Mutations in an antibody Fv against a NifX-family protein

The binder covers a β-strand, parts of the neighboring helices and the acidic C-terminal loop of its target, a predicted Fe-Mo cluster-binding protein of the NifX family from Bacillota (possibly one domain of it). All structures and outcomes here are computed predictions, unchecked by experiment.

Target: MRVGFASTDGIVINEHFGHAKYWEIYDIGTELSLVETRMVRAGCNCHDPSLFEEMLNVLSDCKALFVSKIGKEAAQFVAQKGIRIFEAAGDIEEIGRVIIEQEILDEVT

Starting Fv: VH: QVQLVQSGAEVKKPGASVKVSCKASGYMFKFFNINWVRQAPGQGLEWMGLIDPQFETTNYAQKLQGRVTMTTDTSTSTAYMELRSLRSDDTAVYYCARGNPGSLGAYWGQGTLVTVSS VL: DIQMTQSPSSLSASVGDRVTITCKASQNINSGLGWYQQKPGKAPKRLIYSANKLSSGVPSRFSGSGSGTEFTLTISNLQPEDFATYYCQQSSSLPLTFGQGTKLEIK

In silico complex, binder last:
């Protein structure tokens, strides 16, 4: 199961979805495994009404995204792409262990 | 451990409303949907709808659209189901269940009997 | 809406028997199917999820199989505590829907 965490420092989930430039990509199974850091260009090259489309293409292999905050309209857009979106704050490793222990992403298709 | 505890049994007259509560504990409440399922006496299970506590988004069974409201209070980790304009065929045990999108999951409340009689 | 049709509606068997319960979906649901056991006065208990995955704490004598539109719950070495009603439930799309139930009676 692949997930993305919006982070400025690679340690803490601390970015609003609309401003998130860096995403920490993890594989979650019985353990939390860092894959890579990905960069997206928030606000990108235009003021296009579908300004999040390019970001989600970069993150298209993720089944879930974790951000500190997201607006309801943006959350609906992410959900329409088949990606689960979560508001969380705190250490990525600590949140990752909660995801595993509480089976938050189990049975996601 | 994950636990869902529902409010007690209720007796209502036709035309009234009922609001059943479901208090959750032992997990991160806002990360899981709450489904509501009912079962009339001697009958099968009927899905009523769900709510996503994170964004308070709902999806209701079509036959109940307009009569049902599902809400949450994340500060108390409690989900609510309100059914209005009650009829005798609304007599059932009402269950809450924790699930992911499109799933009822393994964790269910104990059930709440709602009896609608004149 | 996806209709779920269970068969048989009731079944009698002896301790130690192997029984099967089938469930048909009105359209392809891939592996999005769960099996639930319910005893009188109790909430349903999930046995199987994703068509063939055993829920935690469920005895291995329960197994699920199938994909697409046809699914089977198998109970091997039937025990007295397996007396219950069994429901299939599709989780592929909303609204979530259940089969009509199968009442298993132990002789």
């Amino acid at each position: 199961m692949r997930v993305g965490f919006a982070s400025t420092d690679g340690i803490v989930i601390n970015e609003h979805f609309g401003h998130a430039k860096y995403w920490e990509i993890y594989d979650i199974g019985t353990e939390l495994s860092l894959v890579e850091t990905r960069m997206v260009r928030a606000g990108c090259n235009c003021h296009d009404p579908s300004l999040f489309e390019e970001m989600l293409n970069v993150l298209s292999d993720c089944k879930a995204l974790f951000v500190s905050k997201i607006g309801k309209e943006a959350a609906q857009f992410v959900a329409q792409k088949g990606i689960r979106i979560f508001e969380a704050a705190g250490d990525i490793e600590e949140i990752g262990r909660v995801i595993i222990e509480q089976e938050i992403l189990d049975e996601v298709t | 451990q994950v636990q869902l505890v529902q409010s007690g049994a209720e007796v209502k007259k036709p035309g009234a409303s009922v609001k059943v509560s479901c208090k959750a504990s032992g997990y991160m409440f806002k990360f899981f949907n709450i489904n509501w399922v009912r079962q009339a006496p001697g009958q099968g299970l009927e899905w009523m709808g769900l709510i996503d506590p994170q964004f308070e988004t709902t999806n209701y069974a079509q036959k109940l659209q307009g009569r049902v409201t599902m809400t949450t209070d994340t500060s108390t980790s409690t989900a609510y189901m309100e059914l209005r304009s009650l009829r005798s065929d609304d007599t059932a045990v009402y269950y809450c269940a924790r699930g992911n999108p499109g799933s009822l999951g393994a964790y269910w409340g104990q059930g709440t009997l709602v009896t609608v009689s004149s | 809406d996806i209709q779920m049709t269970q068969s048989p509606s009731s079944l009698s068997a002896s301790v130690g028997d192997r029984v099967t319960i089938t469930c048909k979906a009105s359209q392809n649901i891939n592996s999005g199917l769960g099996w639930y056991q319910q005893k009188p006065g109790k909430a349903p208990k999930r046995l199987i999820y994703s068509a063939n995955k055993l829920s935690s704490g469920v005895p291995s004598r329960f197994s699920g199989s199938g994909s697409g539109t046809e699914f089977t719950l198998t109970i091997s070495n039937l025990q007295p505590e397996d007396f219950a009603t069994y429901y299939c439930q599709q989780s592929s799309s909303l609204p979530l829907t259940f089969g009509q139930g199968t009442k298993l009676e132990i002789k």

H: and L: mark the binder's heavy and light chains, and unprefixed residues belong to the target. Numbering is sequential along each chain. The baseline is the best design so far, initially the starting Fv.

What the H:p.Phe55Leu variant does to predicted binding, relative to the baseline, is reduce it sharply. H:Phe55 in CDR-H2 rests against Ile70, Ala75 and Ile85, and with leucine the Fv has no reliable placement. The smaller side chain probably covers this hydrophobic patch less well than the ring.

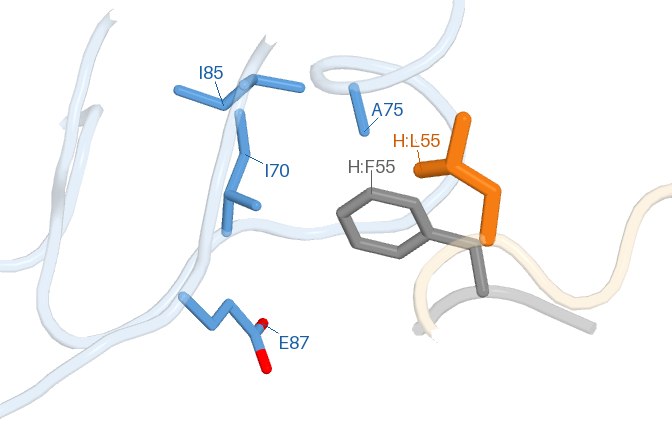
H:p.Phe55Leu near Ile70, Ala75, Ile85 and Glu87, with the old side chain gray, the new one orange and target residues blue. Only one of the repeated predictions is pictured each time, with dashes for its possible hydrogen bonds; the discussion ignores those that don't recur across predictions.

The effect of H:p.Gln54Gly/L:p.Tyr49His on modelled target engagement is a large reduction. H:Gln54 in CDR-H2 hydrogen-bonds to the backbone of Ile85 and Glu87 and touches Phe86, while framework L:Tyr49 lies against Glu107. The variant's position is uncertain. Glycine has no side chain to grip the strand, a plausible cause, though the histidine may contribute.

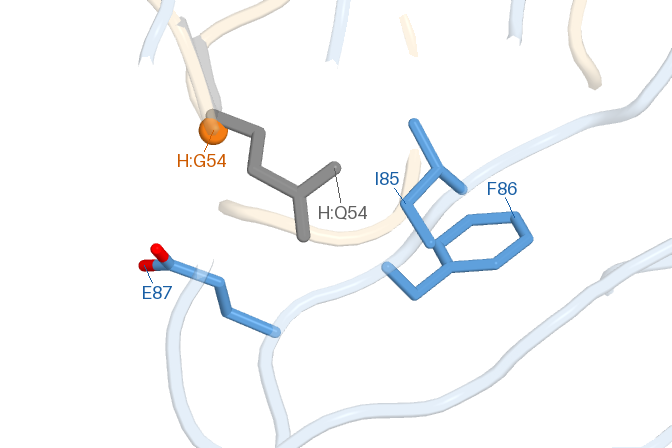
H:p.Gln54Gly near Ile85, Phe86 and Glu87.

For the H:p.Pro101Leu variant, the predicted affinity holds steady. This CDR-H3 position keeps its contact with Arg84 and adds Val108 as the Fv shifts. H:Asn33 and H:Asp52 engage Arg84 and H:Thr57 meets Lys72, but H:Asn100 releases Asp106, and H:Ser103 and L:Tyr49 release Glu107. Gains and losses appear to cancel, and the baseline stays.

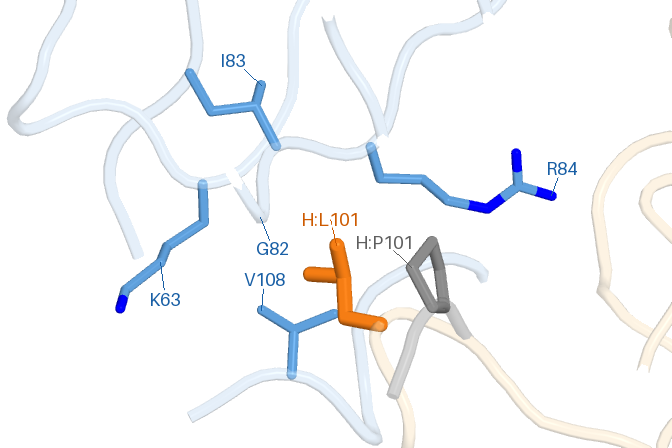
H:p.Pro101Leu near Lys63, Arg84 and Val108, with the old binder laid onto the new pose.

H:p.Pro101Val renders the binder no more or less sticky in the prediction. Valine adds Met1 and Leu105 to proline's Arg84 contact, and H:Asn33, H:Asp52 and H:Thr57 make the same gains as with leucine. Hydrogen bonds from H:Met28 to Gln102 and from H:Asn100 to Asp106 disappear. This looks like another even trade, and it is not kept.

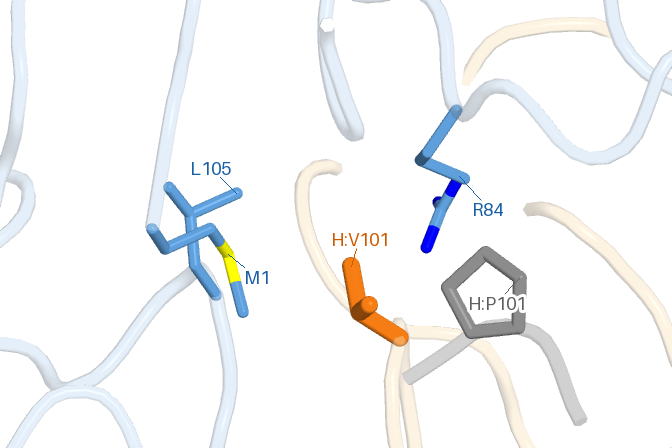
H:p.Pro101Val near Met1, Arg84 and Leu105, with the old binder laid onto the new pose.

What H:p.Gln54Asp/H:p.Thr57Asn does to predicted binding is cut it severely. H:Thr57 in CDR-H2 only grazes Lys72, whereas H:Gln54 holds the strand, and the variant yields no dependable complex. Aspartate is shorter, lacks glutamine's hydrogen-bond donor and brings negative charge near Glu87, making it the likelier cause.

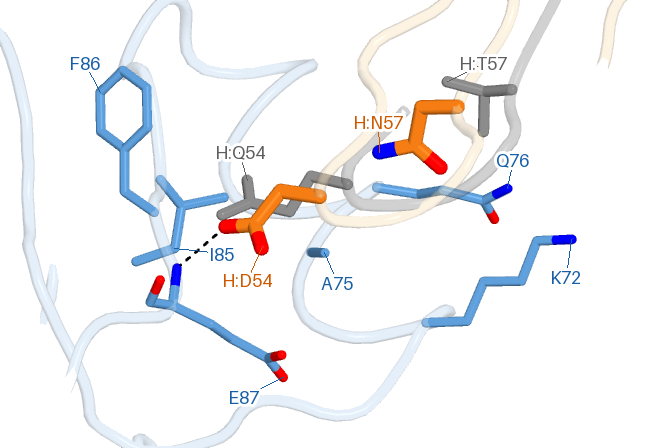
H:p.Gln54Asp/H:p.Thr57Asn near Lys72, Gln76 and Ile85 to Glu87.

With H:p.Asn33Tyr/H:p.Gly102Asn, modelled engagement improves, and this variant becomes the baseline. Neither original residue, in CDR-H1 and CDR-H3 respectively, has a lasting target contact. H:Tyr33 now brushes Arg84, while H:Asn102 stays clear. An aromatic ring can suit arginine's flat, charged end, but so light a touch explains little, and neither mutation can be credited alone.

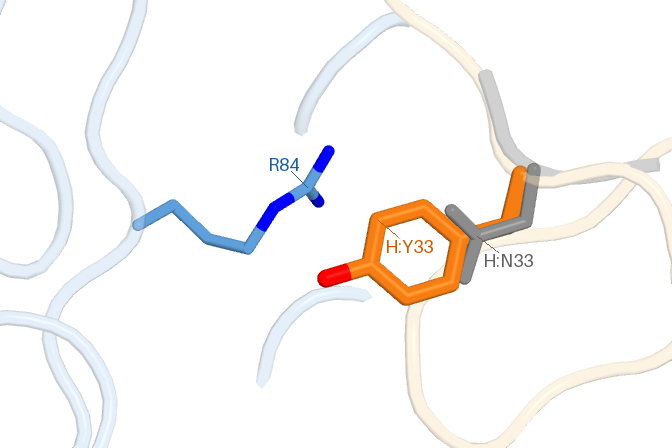
H:p.Asn33Tyr near Arg84.

For H:p.Tyr27Gln/H:p.Gln54Arg, the predicted affinity declines steeply. H:Tyr27 in CDR-H1 only skims Gln102, so the change at H:Gln54 is the stronger suspect. The Fv again cannot be placed reliably. Arginine might seem suited to nearby Glu87, but glutamine binds that residue's backbone, and a longer side chain with no hydrogen-bond acceptor probably cannot copy the arrangement.

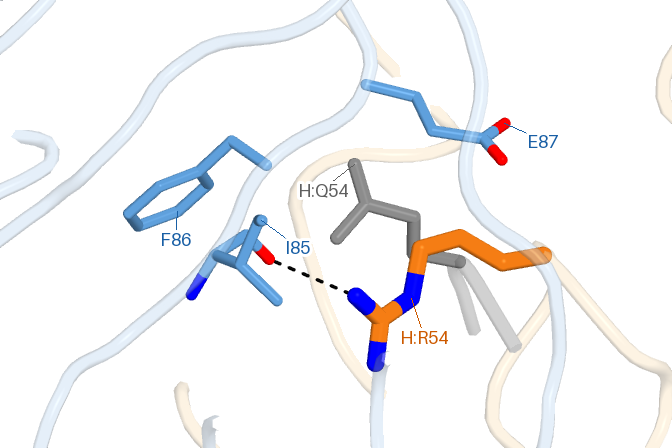
H:p.Gln54Arg near Ile85, Phe86 and Glu87.

H:p.Ser103Asp/L:p.Tyr49Lys leaves the binder about as sticky in the model, so the baseline is unchanged. L:Lys49 trades tyrosine's contact with Glu107 for a salt bridge to Asp106, and H:Phe31 gains Phe66. Aspartate in CDR-H3 gives up serine's hydrogen bond to the negatively charged Glu107. The L:Arg46 salt bridge to Glu107 and the H:Asn100 bond to Arg84 also go, apparently offsetting the gains.

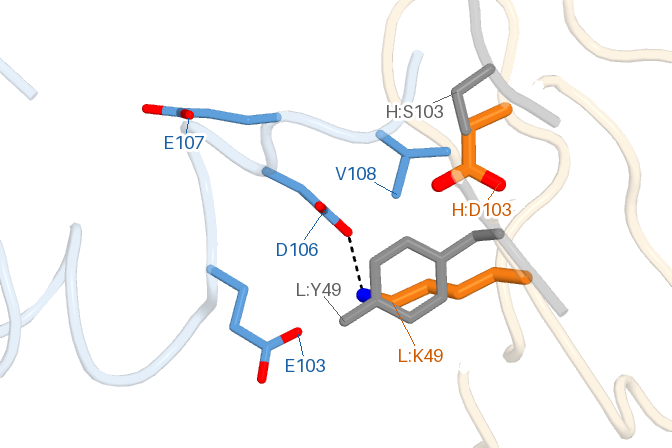
H:p.Ser103Asp/L:p.Tyr49Lys near Glu103, Asp106, Glu107 and Val108.

What H:p.Thr57Ile/H:p.Pro101Leu does to predicted binding is improve it, and both mutations carry forward. Where threonine just reaches Gln76, isoleucine nestles against Lys72, Ala75 and Gln76 on the helix. H:Leu101 meets Arg84 more lightly than proline does and grazes Val108. H:Tyr33 settles onto Arg84 and H:Asp52 forms a salt bridge with it, while H:Lys30 releases Glu87 and H:Phe55 releases Ile85. Leucine alone is neutral on the earlier baseline, which points toward isoleucine's larger nonpolar surface without isolating it.

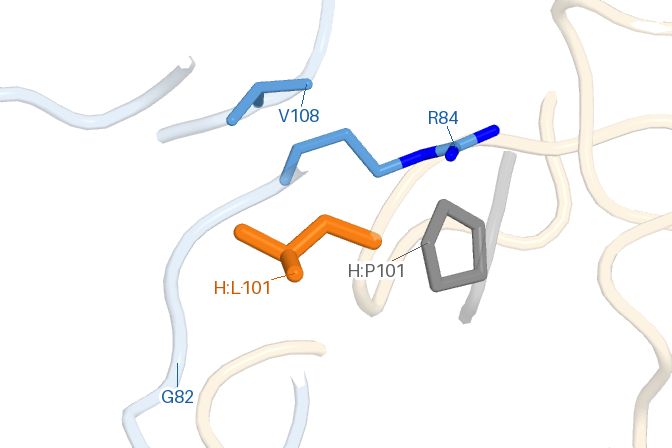
H:p.Pro101Leu near Gly82, Arg84 and Val108.

The effect of H:p.Ser103Thr on computed engagement is an improvement, and the baseline takes it up. By now H:Ser103 has no persistent target contact, and threonine has none either. The contacts do not explain the gain, though the branched side chain might steady CDR-H3.

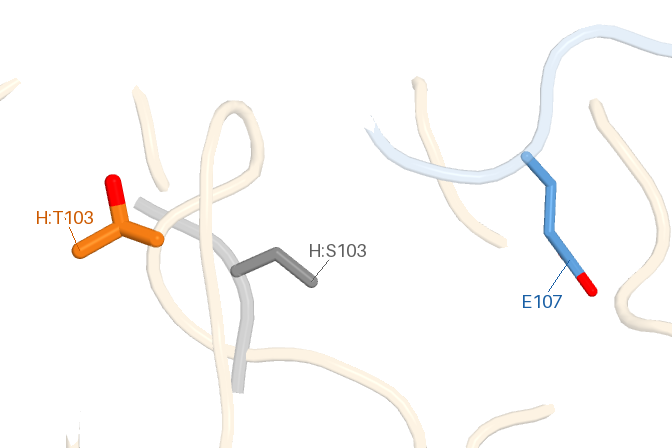
H:p.Ser103Thr near Glu107.

For H:p.Phe55Leu on this baseline, the predicted affinity falls sharply. Leucine keeps phenylalanine's contacts with Ile70 and Glu87 but loses Ala75. Next door, H:Gln54 loses Phe86 and its hydrogen bond to Ile85, despite gaining packing against Glu87, while CDR-H3 swaps Met1 for Gly82 and Val108. The ring seems both to fill its own patch and to keep the glutamine aligned.

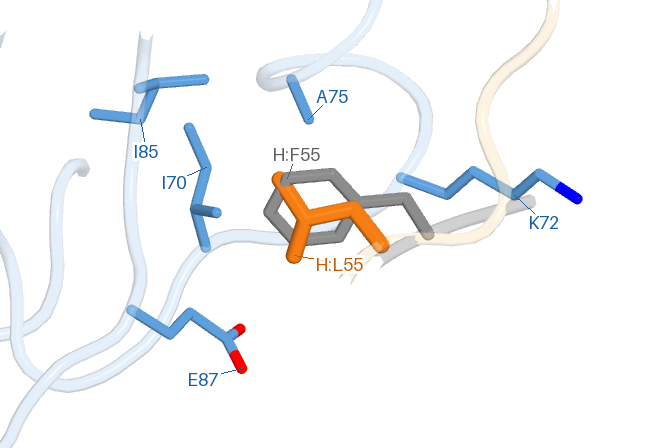
H:p.Phe55Leu near Ile70, Lys72, Ala75, Ile85 and Glu87.

H:p.Phe31Trp/H:p.Pro53Val renders the binder much less sticky in the prediction. H:Phe31 in CDR-H1 sits against Phe86 and Ile104, and its backbone hydrogen-bonds to Arg84. Tryptophan keeps all this and adds Phe66, Ala88, Ile95 and Val98. Other residues gain contacts too, although H:Leu101 loses Met1 and Leu105. Neither proline nor valine at H:53 holds the target. The contacts do not account for so large a drop; the bulkier ring may crowd the site, or losing proline may loosen CDR-H2.

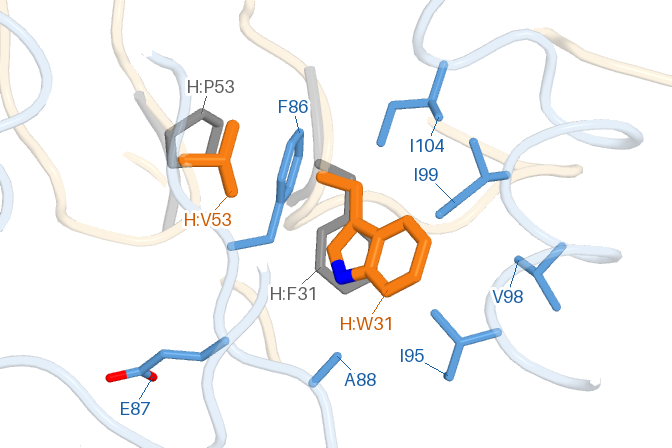
H:p.Phe31Trp/H:p.Pro53Val near Phe86, Ala88, Ile95, Val98 and Ile104.

What H:p.Phe31Trp/H:p.Phe55Leu does to predicted binding is weaken it greatly. The rings that meet Phe86 and Ile104 at one site and Ile70 and Ala75 at the other both change, and no trustworthy placement emerges. Leucine alone already causes a large drop, so this says little about tryptophan.

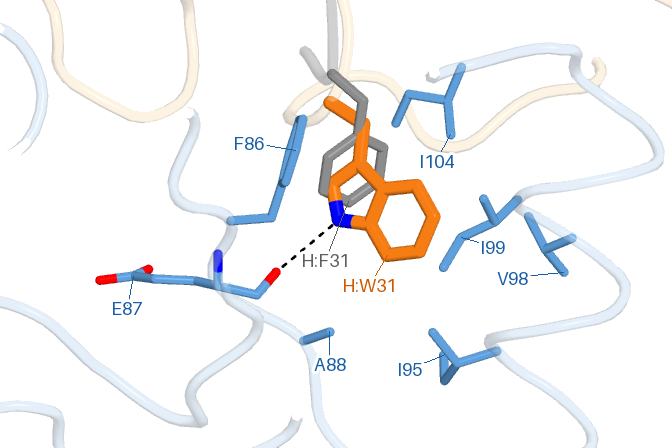
H:p.Phe31Trp near Phe86, Ala88, Ile95, Val98 and Ile104.

With H:p.Phe55Leu/L:p.Ser55Tyr, modelled engagement is far below the baseline. H:Leu55 picks up Ile85 but again misses Ala75, and H:Gln54 again loses Phe86 and its bond to Ile85. The CDR-L2 position makes no lasting contact as serine or tyrosine, so the heavy-chain leucine is the likely cause.

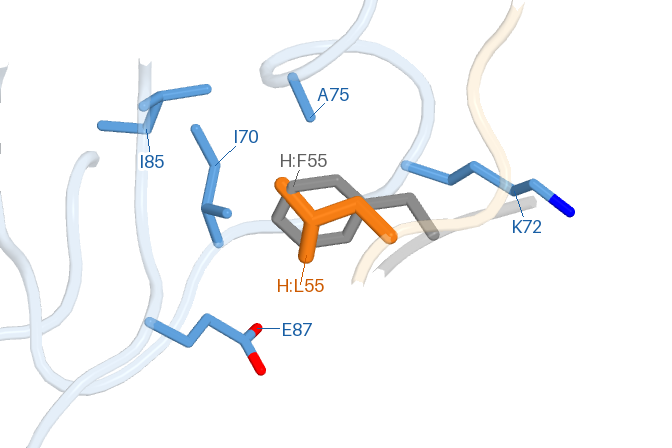
H:p.Phe55Leu near Ile70, Lys72, Ala75, Ile85 and Glu87.

For H:p.Phe31Trp/H:p.Glu56Gly, the predicted affinity declines. Tryptophan retains phenylalanine's contacts and extends to Phe66, Ala88 and Ile95, while H:56 in CDR-H2 only grazes Lys72 as either residue. Glycine removes a charge complementary to that lysine and may make the loop more flexible. Every variant with H:Trp31 falls behind, suggesting a poor fit despite its reach, but it never appears alone.

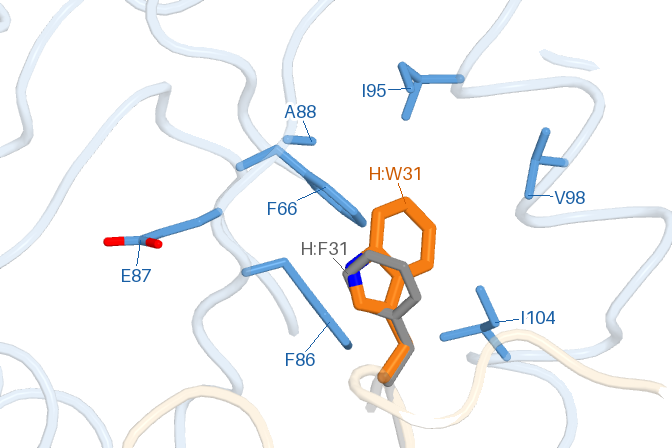
H:p.Phe31Trp near Phe66, Phe86, Ala88, Ile95 and Ile104.

The best design carries H:p.Asn33Tyr/H:p.Thr57Ile/H:p.Pro101Leu/H:p.Gly102Asn/H:p.Ser103Thr and an unchanged light chain. It is predicted to bind far better than the starting Fv, with a confidently modelled interface.

Final Fv: VH: QVQLVQSGAEVKKPGASVKVSCKASGYMFKFFYINWVRQAPGQGLEWMGLIDPQFEITNYAQKLQGRVTMTTDTSTSTAYMELRSLRSDDTAVYYCARGNLNTLGAYWGQGTLVTVSS VL: DIQMTQSPSSLSASVGDRVTITCKASQNINSGLGWYQQKPGKAPKRLIYSANKLSSGVPSRFSGSGSGTEFTLTISNLQPEDFATYYCQQSSSLPLTFGQGTKLEIK

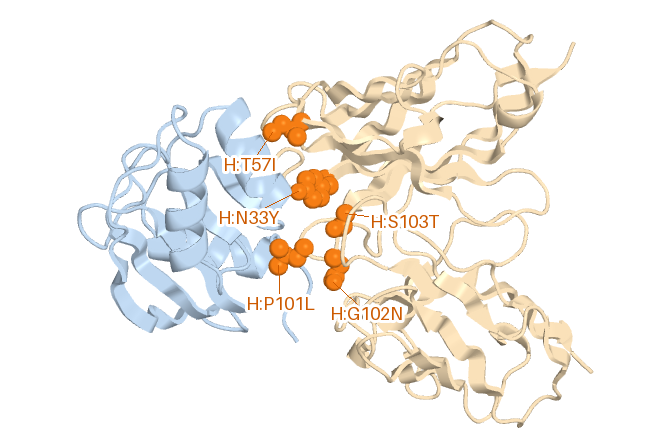
The whole final complex, with the target pale blue, the binder pale orange and side chains that differ from the start as orange spheres.

The predictions favor a binder anchored on the strand from Arg84 to Glu87, with glutamine at H:54 bonding to the backbone and phenylalanine at H:55 covering Ile70 and Ala75. Arg84 is best surrounded by aromatic H:Tyr33, acidic H:Asp52, polar H:Asn100 and nonpolar H:Leu101, which in the final model also reaches Met1, Lys63 and Leu105. On the flanks, the favored design has phenylalanine at H:31 against Phe86 and Ile104, and a branched hydrophobic residue at H:57 against the Lys72 helix. H:Met28 and H:Phe32 cover the stretch from Val98 to Ile104, and L:Arg46 and L:Tyr49 meet Glu107. Threonine is preferred at H:103, even without a steady contact.

The predictions argue most firmly against leucine at H:55. They also disfavor glycine, aspartate or arginine at H:54 and tryptophan at H:31, though these appear only alongside other mutations. Extra contacts alone do not ensure better predicted binding on this surface, especially when they come at the expense of the grip on the strand.